Q: The target is a rubrerythrin family protein from Eubacteriales: MMNRKNGPMPRRAEPERQVIAVTDPSPYPPVEVDQKNTHLLVPLSLDLASASGELTAIYQYIYQSILLQESYPVIADTLRRIAIVEMHHMNILGQIMVKLGGSPRAISQFGGRATPWNGTMPSYTKEIKQMLQVDLKSEQDTYHRYLLQAHRISDPNISSILRRIALDEEIHIKIFERFLTEL

The starting design is a 70-residue minibinder: DIKTKIIEKIDSILDKIEESKKSGKKSFTKEDMDKLEKIIERLIEIYKNKPSFVPTLQALLSDLKELKEQ

The predicted pose of the binder on its target:
């Protein structure tokens, strides 16, 4: 149905301001794995469905964007667009898990235990400074985890994907730092 | 920045263990790896109420356990 019926208005004038970029411009590497390897499903399940995984980030940023839409529309729009980037990350991680012989269930695995993702994992703070502080800390932890995983995982296809995903997280860190400074 | 220092320190030790195994030099005993495992487990307990960092510690612990099994 929808395509763009409101395509390029000229521009409406042109935007007098530019939309904040939320993703690195380089392409994502191909989603490949060297071989099926179910041992790698454990760390990837943490990336997908742990309390600091992609699913938590997606919902947390959408929650925040809904609450901030009227008072801080630029921040709300940016959070929504970041959430879309995290959905892309989740899709890539899920495809890797399938190629490794697993399933991208919303369940994190550690120590032989499985923890379903649940709605208590996102932060529900309502004050914008606290929201942005939580987001910054989560993005920093996630950035360092992706770099750590990229260093330690020997499959170069997976390692290069994790390094590329980390570039997006680094951009998100800078965005949240800027918002906190300008707030 | 204590979190970054924790990650870098443990990651460096894991690198040295991995190099020791690949080179055939047994610079790290099973007892050394058991001590590191207990340290990481203690860190997970310390940070249990800060969930954004726990998965990073879990990843480090999982890697150490794999190295112990090699």
């Amino acid at each position: 149905m929808m395509n763009r019926k409101n395509g390029p208005m000229p521009r409406r004038a042109e935007p007098e301001r530019q939309v904040i970029a939320v993703t690195d411009p380089s392409p994502y590497p191909p989603v490949e794995v060297d071989q099926k390897n179910t041992h790698l499903l454990v760390p990837l399940s943490l990336d997908l469905a742990s309390a600091s995984g992609e699913l938590t980030a997606i919902y947390q940023y959408i929650y925040q964007s809904i609450l901030l839409q009227e008072s801080y529309p630029v921040i709300a729009d940016t959070l929504r667009r970041i959430a879309i980037v995290e959905m892309h990350h989740m899709n890539i991680l899920g495809q890797i898990m399938v190629k490794l012989g697993g399933s991208p269930r919303a369940i994190s695995q550690f120590g032989g235990r499985a923890t379903p993702w649940n709605g208590t994992m996102p932060s529900y703070t309502k004050e914008i400074k606290q929201m942005l502080q939580v987001d910054l800390k989560s993005e920093q932890d996630t950035y360092h985890r992706y770099l750590l995983q990229a260093h330690r995982i020997s499959d170069p296809n997976i390692s290069s994907i994790l390094r590329r995903i980390a570039l997006d997280e680094e951009i998100h860190i800078k965005i949240f730092e800027r918002f906190l400074t300008e707030l | 920045d204590i979190k970054t220092k924790i990650i870098e320190k443990i990651d460096s030790i894991l690198d040295k263990i991995e190099e020791s195994k690949k080179s055939g030099k047994k610079s790290f005993t099973k007892e050394d790896m058991d001590k590191l495992e207990k340290i990481i487990e203690r860190l997970i307990e310390i940070y249990k109420n800060k969930p954004s960092f726990v998965p990073t510690l879990q990843a480090l612990l999982s890697d150490l356990k794999e190295l112990k099994e090699q």

How does it sit on the target?

A: All structures and outcomes here are computed predictions, not measurements. The binder's helix 3 lies across target F110, D141, R145, L148 and R152, with its first turn beside the target loop carrying S50 and S52. Helix 1 adds D11, D15 and E18, which join binder D63 in forming salt bridges with target R152. The best design at any point is the parent of the next variant.

Q: How does the F53N variant bind compared with the starting design?

A: It is predicted to bind more weakly, so the start remains the parent. Binder F53, in helix 3, rests against target D141. The smaller, polar asparagine may give up useful packing, but the variant cannot be placed reliably enough to tell.

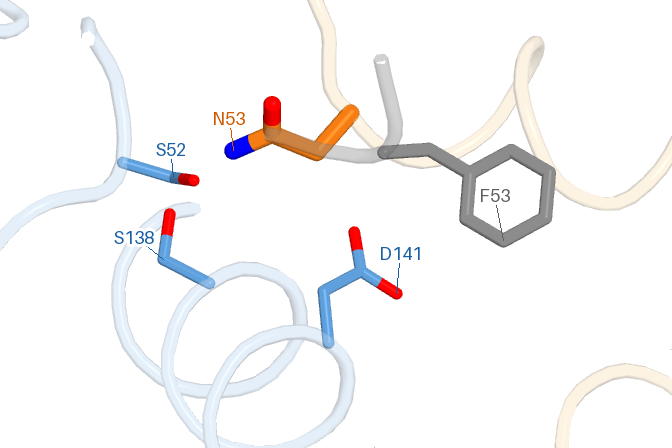
F53N laid onto the parent's pose, with the old side chain gray, the new one orange and target S52, S138 and D141 blue. These views use one predicted model apiece and draw its polar contacts as dashes; only those that persist from model to model count as bonds in the text.

Q: Can P55D out-bind the parent?

A: Yes, in the prediction it can, and it becomes the parent. Binder P55, early in helix 3, touches target S50 and R145. Aspartate stays against R145 and hydrogen-bonds to target S50 and S52, which proline's side chain cannot do. Those bonds probably explain the gain, though other contacts shift too: binder I44 and V54 meet target F110, while binder K3 loses its salt bridge to target D141.

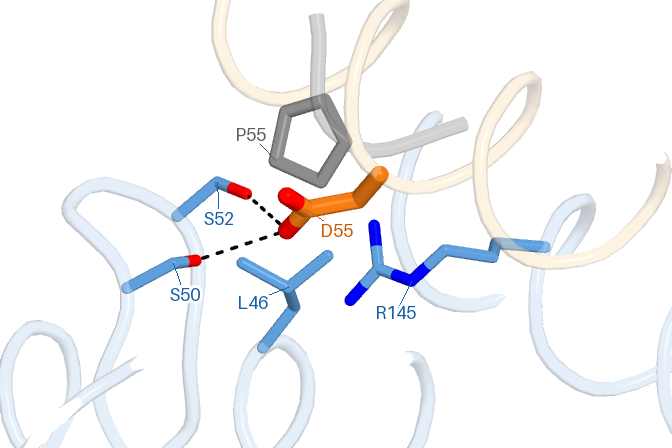
P55D beside target L46, S50, S52 and R145.

Q: Does D55E reduce the binder's affinity?

A: Yes, predicted affinity falls sharply, and D55 stays. Glutamate keeps the charge but adds a carbon, perhaps carrying the carboxylate past the best spot for bonding to both target serines. No dependable bound structure emerges to confirm that.

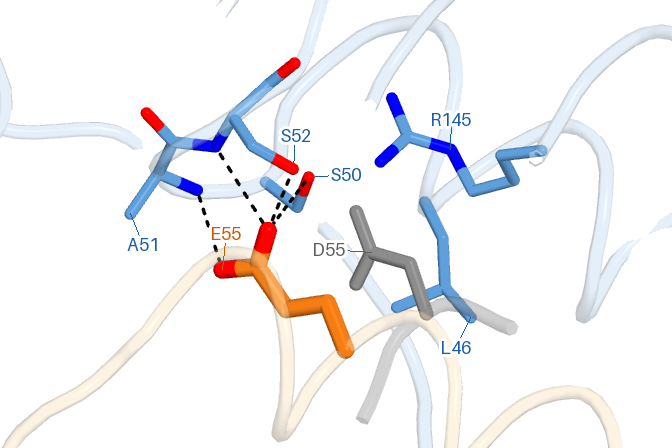
D55E with target S50, A51, S52 and R145.

Q: For V54F, which way does binding move, if at all?

A: Steeply downward in the model, so valine stays. Binder V54 in helix 3 touches target F110. An aromatic partner for that ring is chemically plausible, but phenylalanine may be too bulky here. The variant's position on the target is uncertain, so crowding is only an inference.

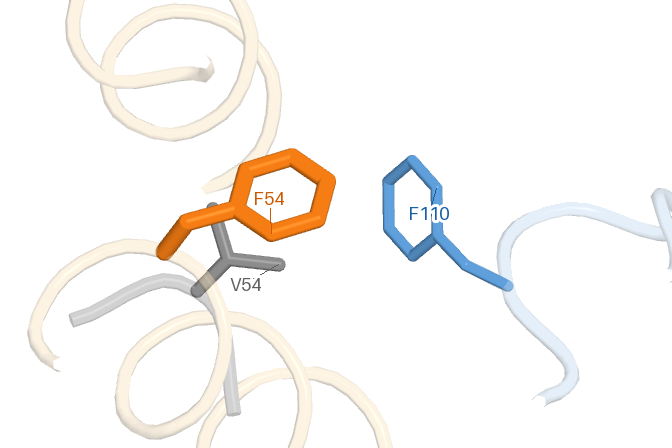
V54F next to target F110.

Q: How does E66D compare with the parent?

A: Its computed binding is weaker, and it is dropped. Binder E66, late in helix 3, only grazes target N37, H39 and S154, whereas aspartate lies against H39 and hydrogen-bonds to it. Elsewhere, binder V54, D55 and Q58 lose packing with target F110, R145 and V42 respectively, though Q58 picks up F110. Those losses may outweigh the new bond.

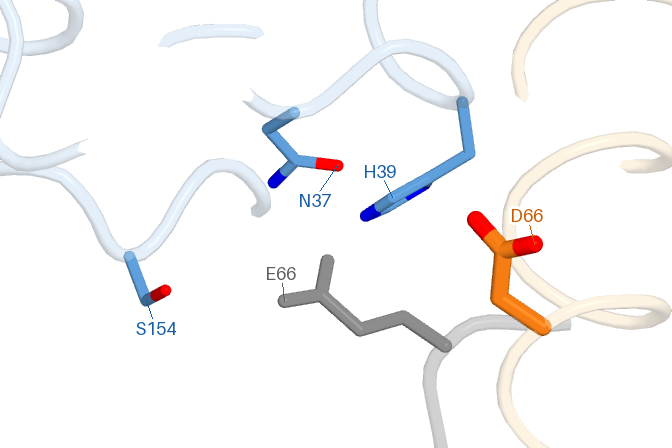
E66D near target N37, H39 and S154.

Q: Can D55H bind more tightly than the parent?

A: No, it is predicted to fall far short, and D55 is kept. Histidine replaces the compact carboxylate that bonds to target S50 and S52 with a larger, mostly neutral ring. That probably suits the loop poorly, although the model settles on no clear arrangement.

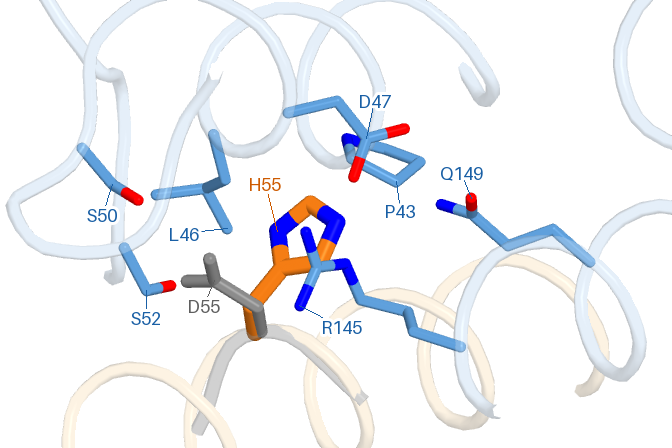
D55H laid onto the parent's pose, near target L46, D47, S50, S52 and R145.

Q: Does A59L lower affinity for the target?

A: No, it raises the predicted affinity and is carried forward. Binder A59, midway along helix 3, reaches only target Q149. Leucine keeps that contact and extends to target P43 and L148, apparently filling nonpolar space that alanine leaves open. Nearby, binder S52 gains a hydrogen bond to target R145, while binder D55 loses its bond to target S52.

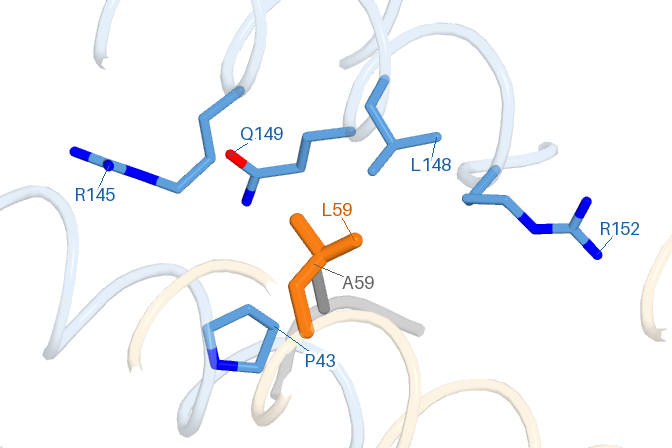
A59L among target P43, L148 and Q149.

Q: In which direction, if any, does S52K shift binding?

A: Downward, by a large predicted margin, so serine stays. The binder's S52, at the start of helix 3, hydrogen-bonds to target D141 and R145 and, through the backbone, to the target's own S52. Lysine might pair with D141, but its length and positive charge may be unwelcome near target K137 and R145. Its actual contacts cannot be modelled with confidence.

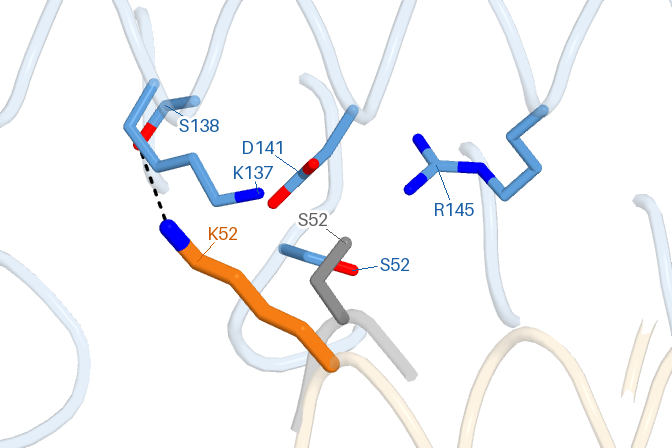
Binder S52K with target S52, K137, D141 and R145.

Q: Describe how D63E binds relative to the parent.

A: It is expected to bind much more weakly and is set aside. Binder D63 in helix 3 forms a salt bridge with target R152. Glutamate still touches the arginine but loses the bridge, and binder S52 and D55 lose contacts with target R145. The pairing seems to depend on reach as well as charge.

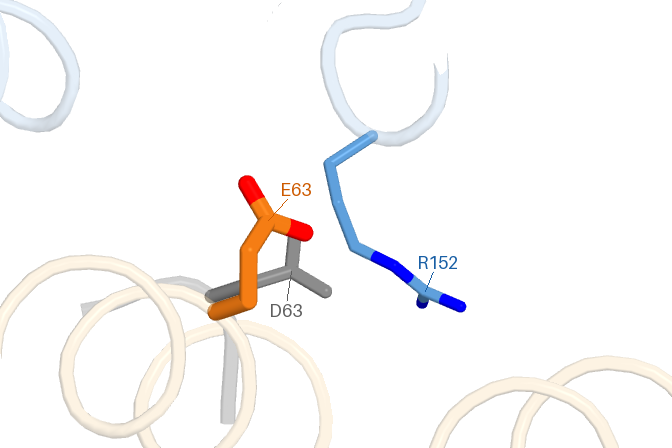
D63E beside target R152.

Q: Can L60I out-bind the parent?

A: No, its modelled binding is far weaker, so leucine remains. Binder L60 in helix 3 lies against target L148 and R152, while isoleucine reaches only L148. Branching closer to the backbone may fit this surface less well, and contacts also rearrange around binder S52 and D55.

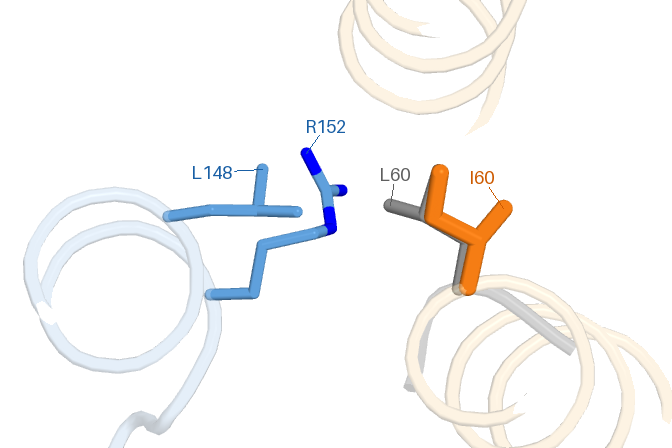
L60I with target L148 and R152.

Q: Does S62H cost the binder affinity?

A: No, computed affinity rises, and this variant becomes the parent. Binder S62 in helix 3 hydrogen-bonds to the backbone of target H39 and touches target P43. Histidine preserves both and adds packing against target H39 and V42, so it probably helps by covering more surface without sacrificing the bond. Binder D55 also regains bonding to target S52, and binder L59 reaches target L46, although binder S52 loses hydrogen bonds.

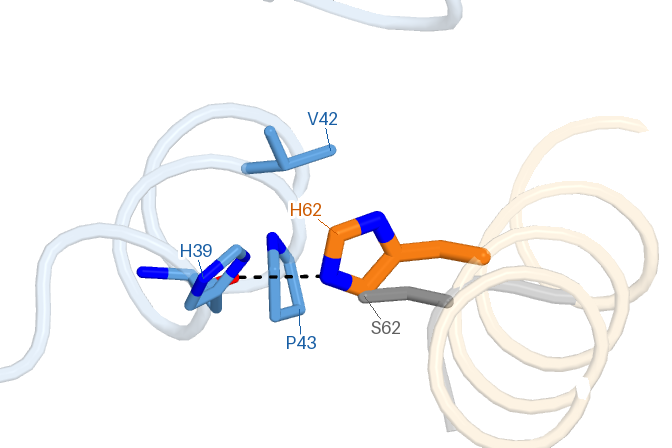
S62H beside target H39, V42 and P43.

Q: For D55N, what is the direction of any change?

A: Downward: predicted binding deteriorates, and aspartate stays. Binder D55 now bonds to target S50 and to both the side chain and backbone of target S52. Asparagine touches target R145 but keeps only the S52 side-chain bond. Since the two residues are similar in size, the charged carboxylate itself appears to matter.

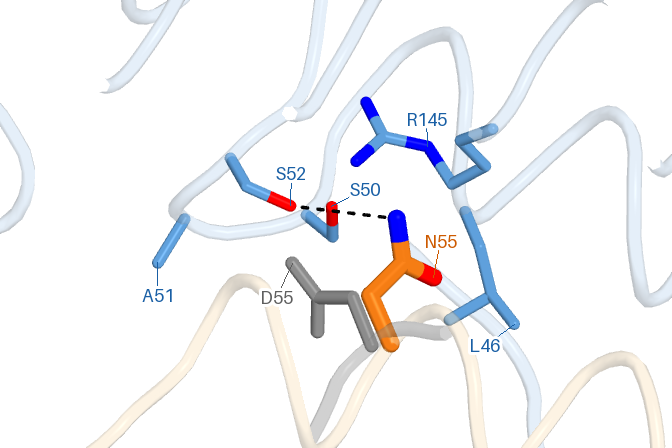
D55N near target S50, S52 and R145.

Q: How does Q58K bind compared with the parent?

A: More tightly, according to the prediction, and the mutation is kept. Binder Q58 in helix 3 leans on target F110, while lysine spans both F110 and target L46. Its long hydrocarbon stem can cover nonpolar surface while the charged tip presumably stays in water. Binder T56 also gains a hydrogen bond to target R145.

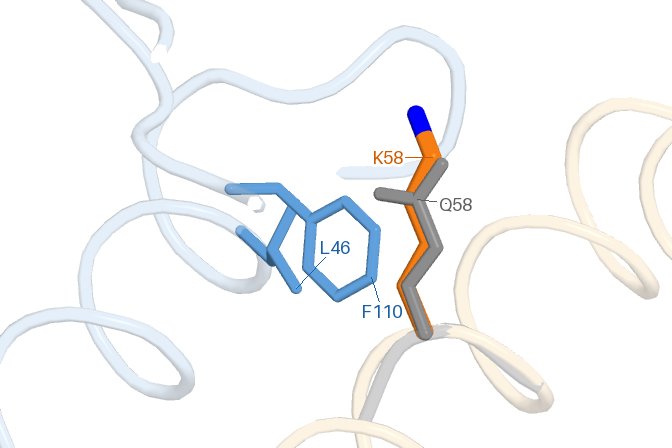
Q58K with target L46 and F110.

Q: Can S52G beat the parent?

A: No, the two roughly tie in the model, so the parent is unchanged. Glycine gives up the binder serine's side-chain bonds to target D141 and R145 but retains a backbone bond to R145. Those side-chain bonds seem to add little, suggesting that lysine's trouble here comes from what it introduces.

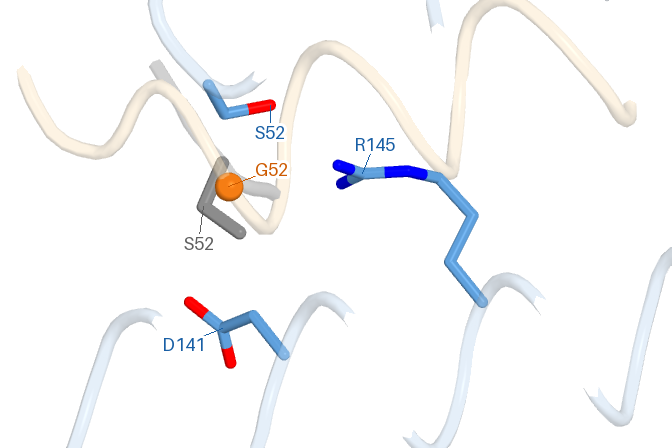
Binder S52G near target S52, D141 and R145.

Q: Does H62M reduce affinity?

A: Yes, it is predicted to, and histidine stays. Methionine still meets target V42 and P43 and adds F110, but it cannot donate the hydrogen bond to the target H39 backbone that both serine and histidine make. That likely contributes, as may the loss of binder T56's bond to target R145 and binder E66's contact with H39.

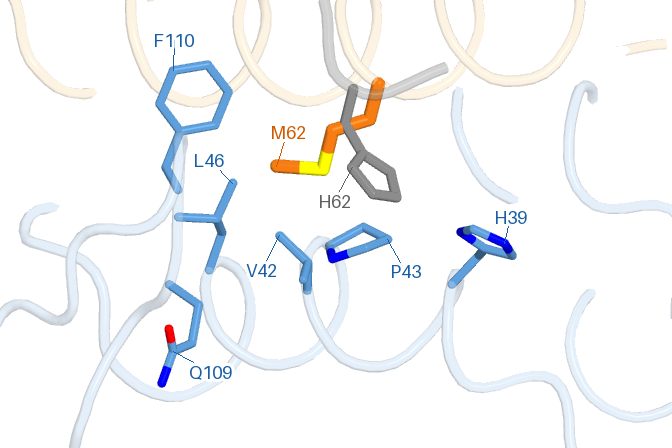
H62M among target H39, V42, P43 and F110.

Q: Which way, if either, does L14M move binding?

A: There is essentially no predicted change, and leucine is retained. Binder L14 in helix 1 rests on target R152, and methionine does the same. Either nonpolar side chain seems adequate.

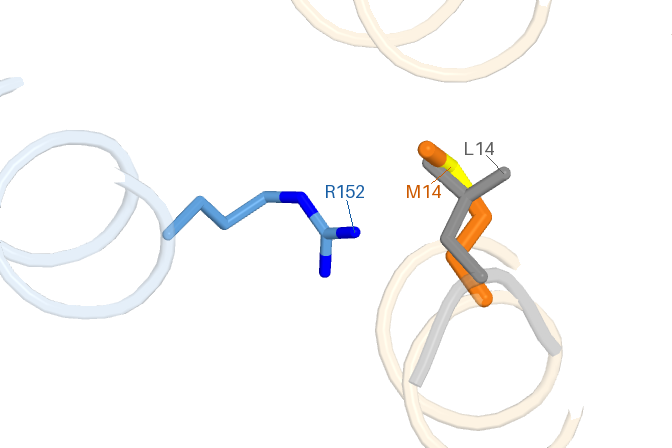
L14M next to target R152.

Q: How does K58M compare with the parent?

A: It binds more weakly in the model, so lysine stays. Both residues touch target L46 and F110, and the contacts do not explain the difference. Lysine's advantage over glutamine may therefore involve more than reaching L46.

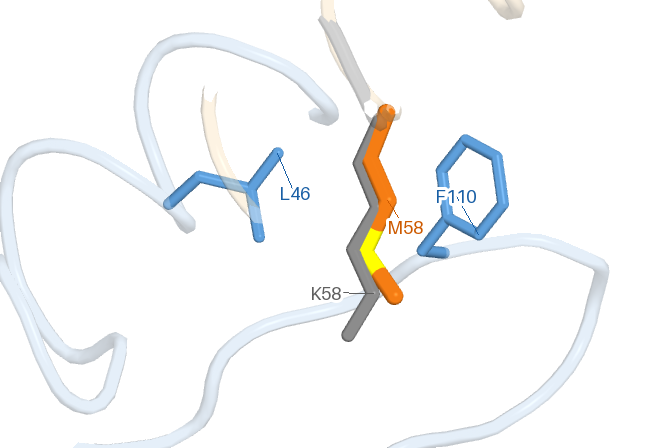
K58M beside target L46 and F110.

Q: Can D55E, made on the current parent, out-bind it?

A: No, it is predicted to fall short, and D55 stays. This time glutamate can be placed: it bonds to target S50, touches L46 and forms a salt bridge with R145. However, it loses both bonds to target S52 and approaches the like-charged target D47. Binder T56 also loses its bond to R145, and binder K58 its contact with L46. The new bridge apparently cannot repay those costs.

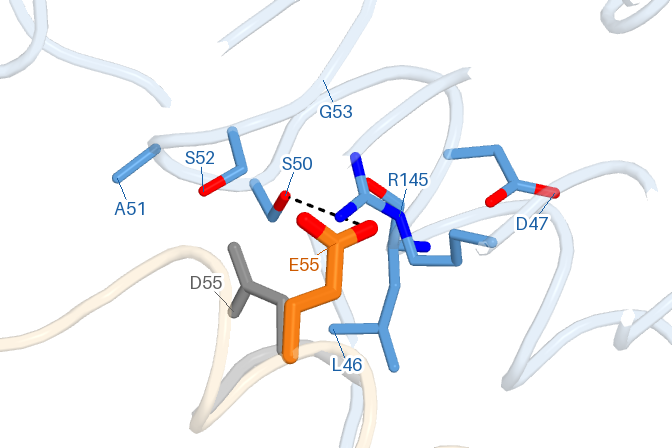
D55E with target L46, D47, S50, S52 and R145.

Q: Which design is best overall?

A: P55D/Q58K/A59L/S62H, which has a confidently modelled interface and is predicted to bind far better than the start: DIKTKIIEKIDSILDKIEESKKSGKKSFTKEDMDKLEKIIERLIEIYKNKPSFVDTLKLLLHDLKELKEQ

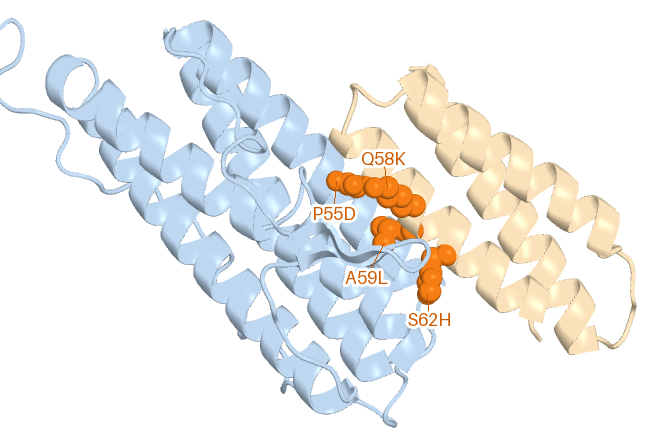
The final complex, with the target pale blue, the binder pale orange and side chains that differ from the start as orange spheres.

Q: What does this target want from a binder?

A: The predictions favor a helix 3 that combines closely fitted polar contacts with nonpolar packing. Binder position 55 does best with aspartate facing target S50 and S52, and position 63 with aspartate bridging to target R152, which helix 1's acidic residues also engage. Leucines at binder 59 and 60 cover target P43, L46 and L148. Lysine at binder 58 lies over target L46 and F110, and histidine at binder 62 packs against target V42 and P43 while bonding to the H39 backbone.

Binder position 52 tolerates glycine, and 14 tolerates methionine. The predictions disfavor lengthening either aspartate, putting asparagine or histidine at 55, or using methionine at 58 or 62. They also argue against lysine at 52, asparagine at 53, phenylalanine at 54, isoleucine at 60 and aspartate at 66. Even substitutions that preserve charge or size can weaken predicted binding here, so each side chain's reach and shape deserve as much attention as its chemical class.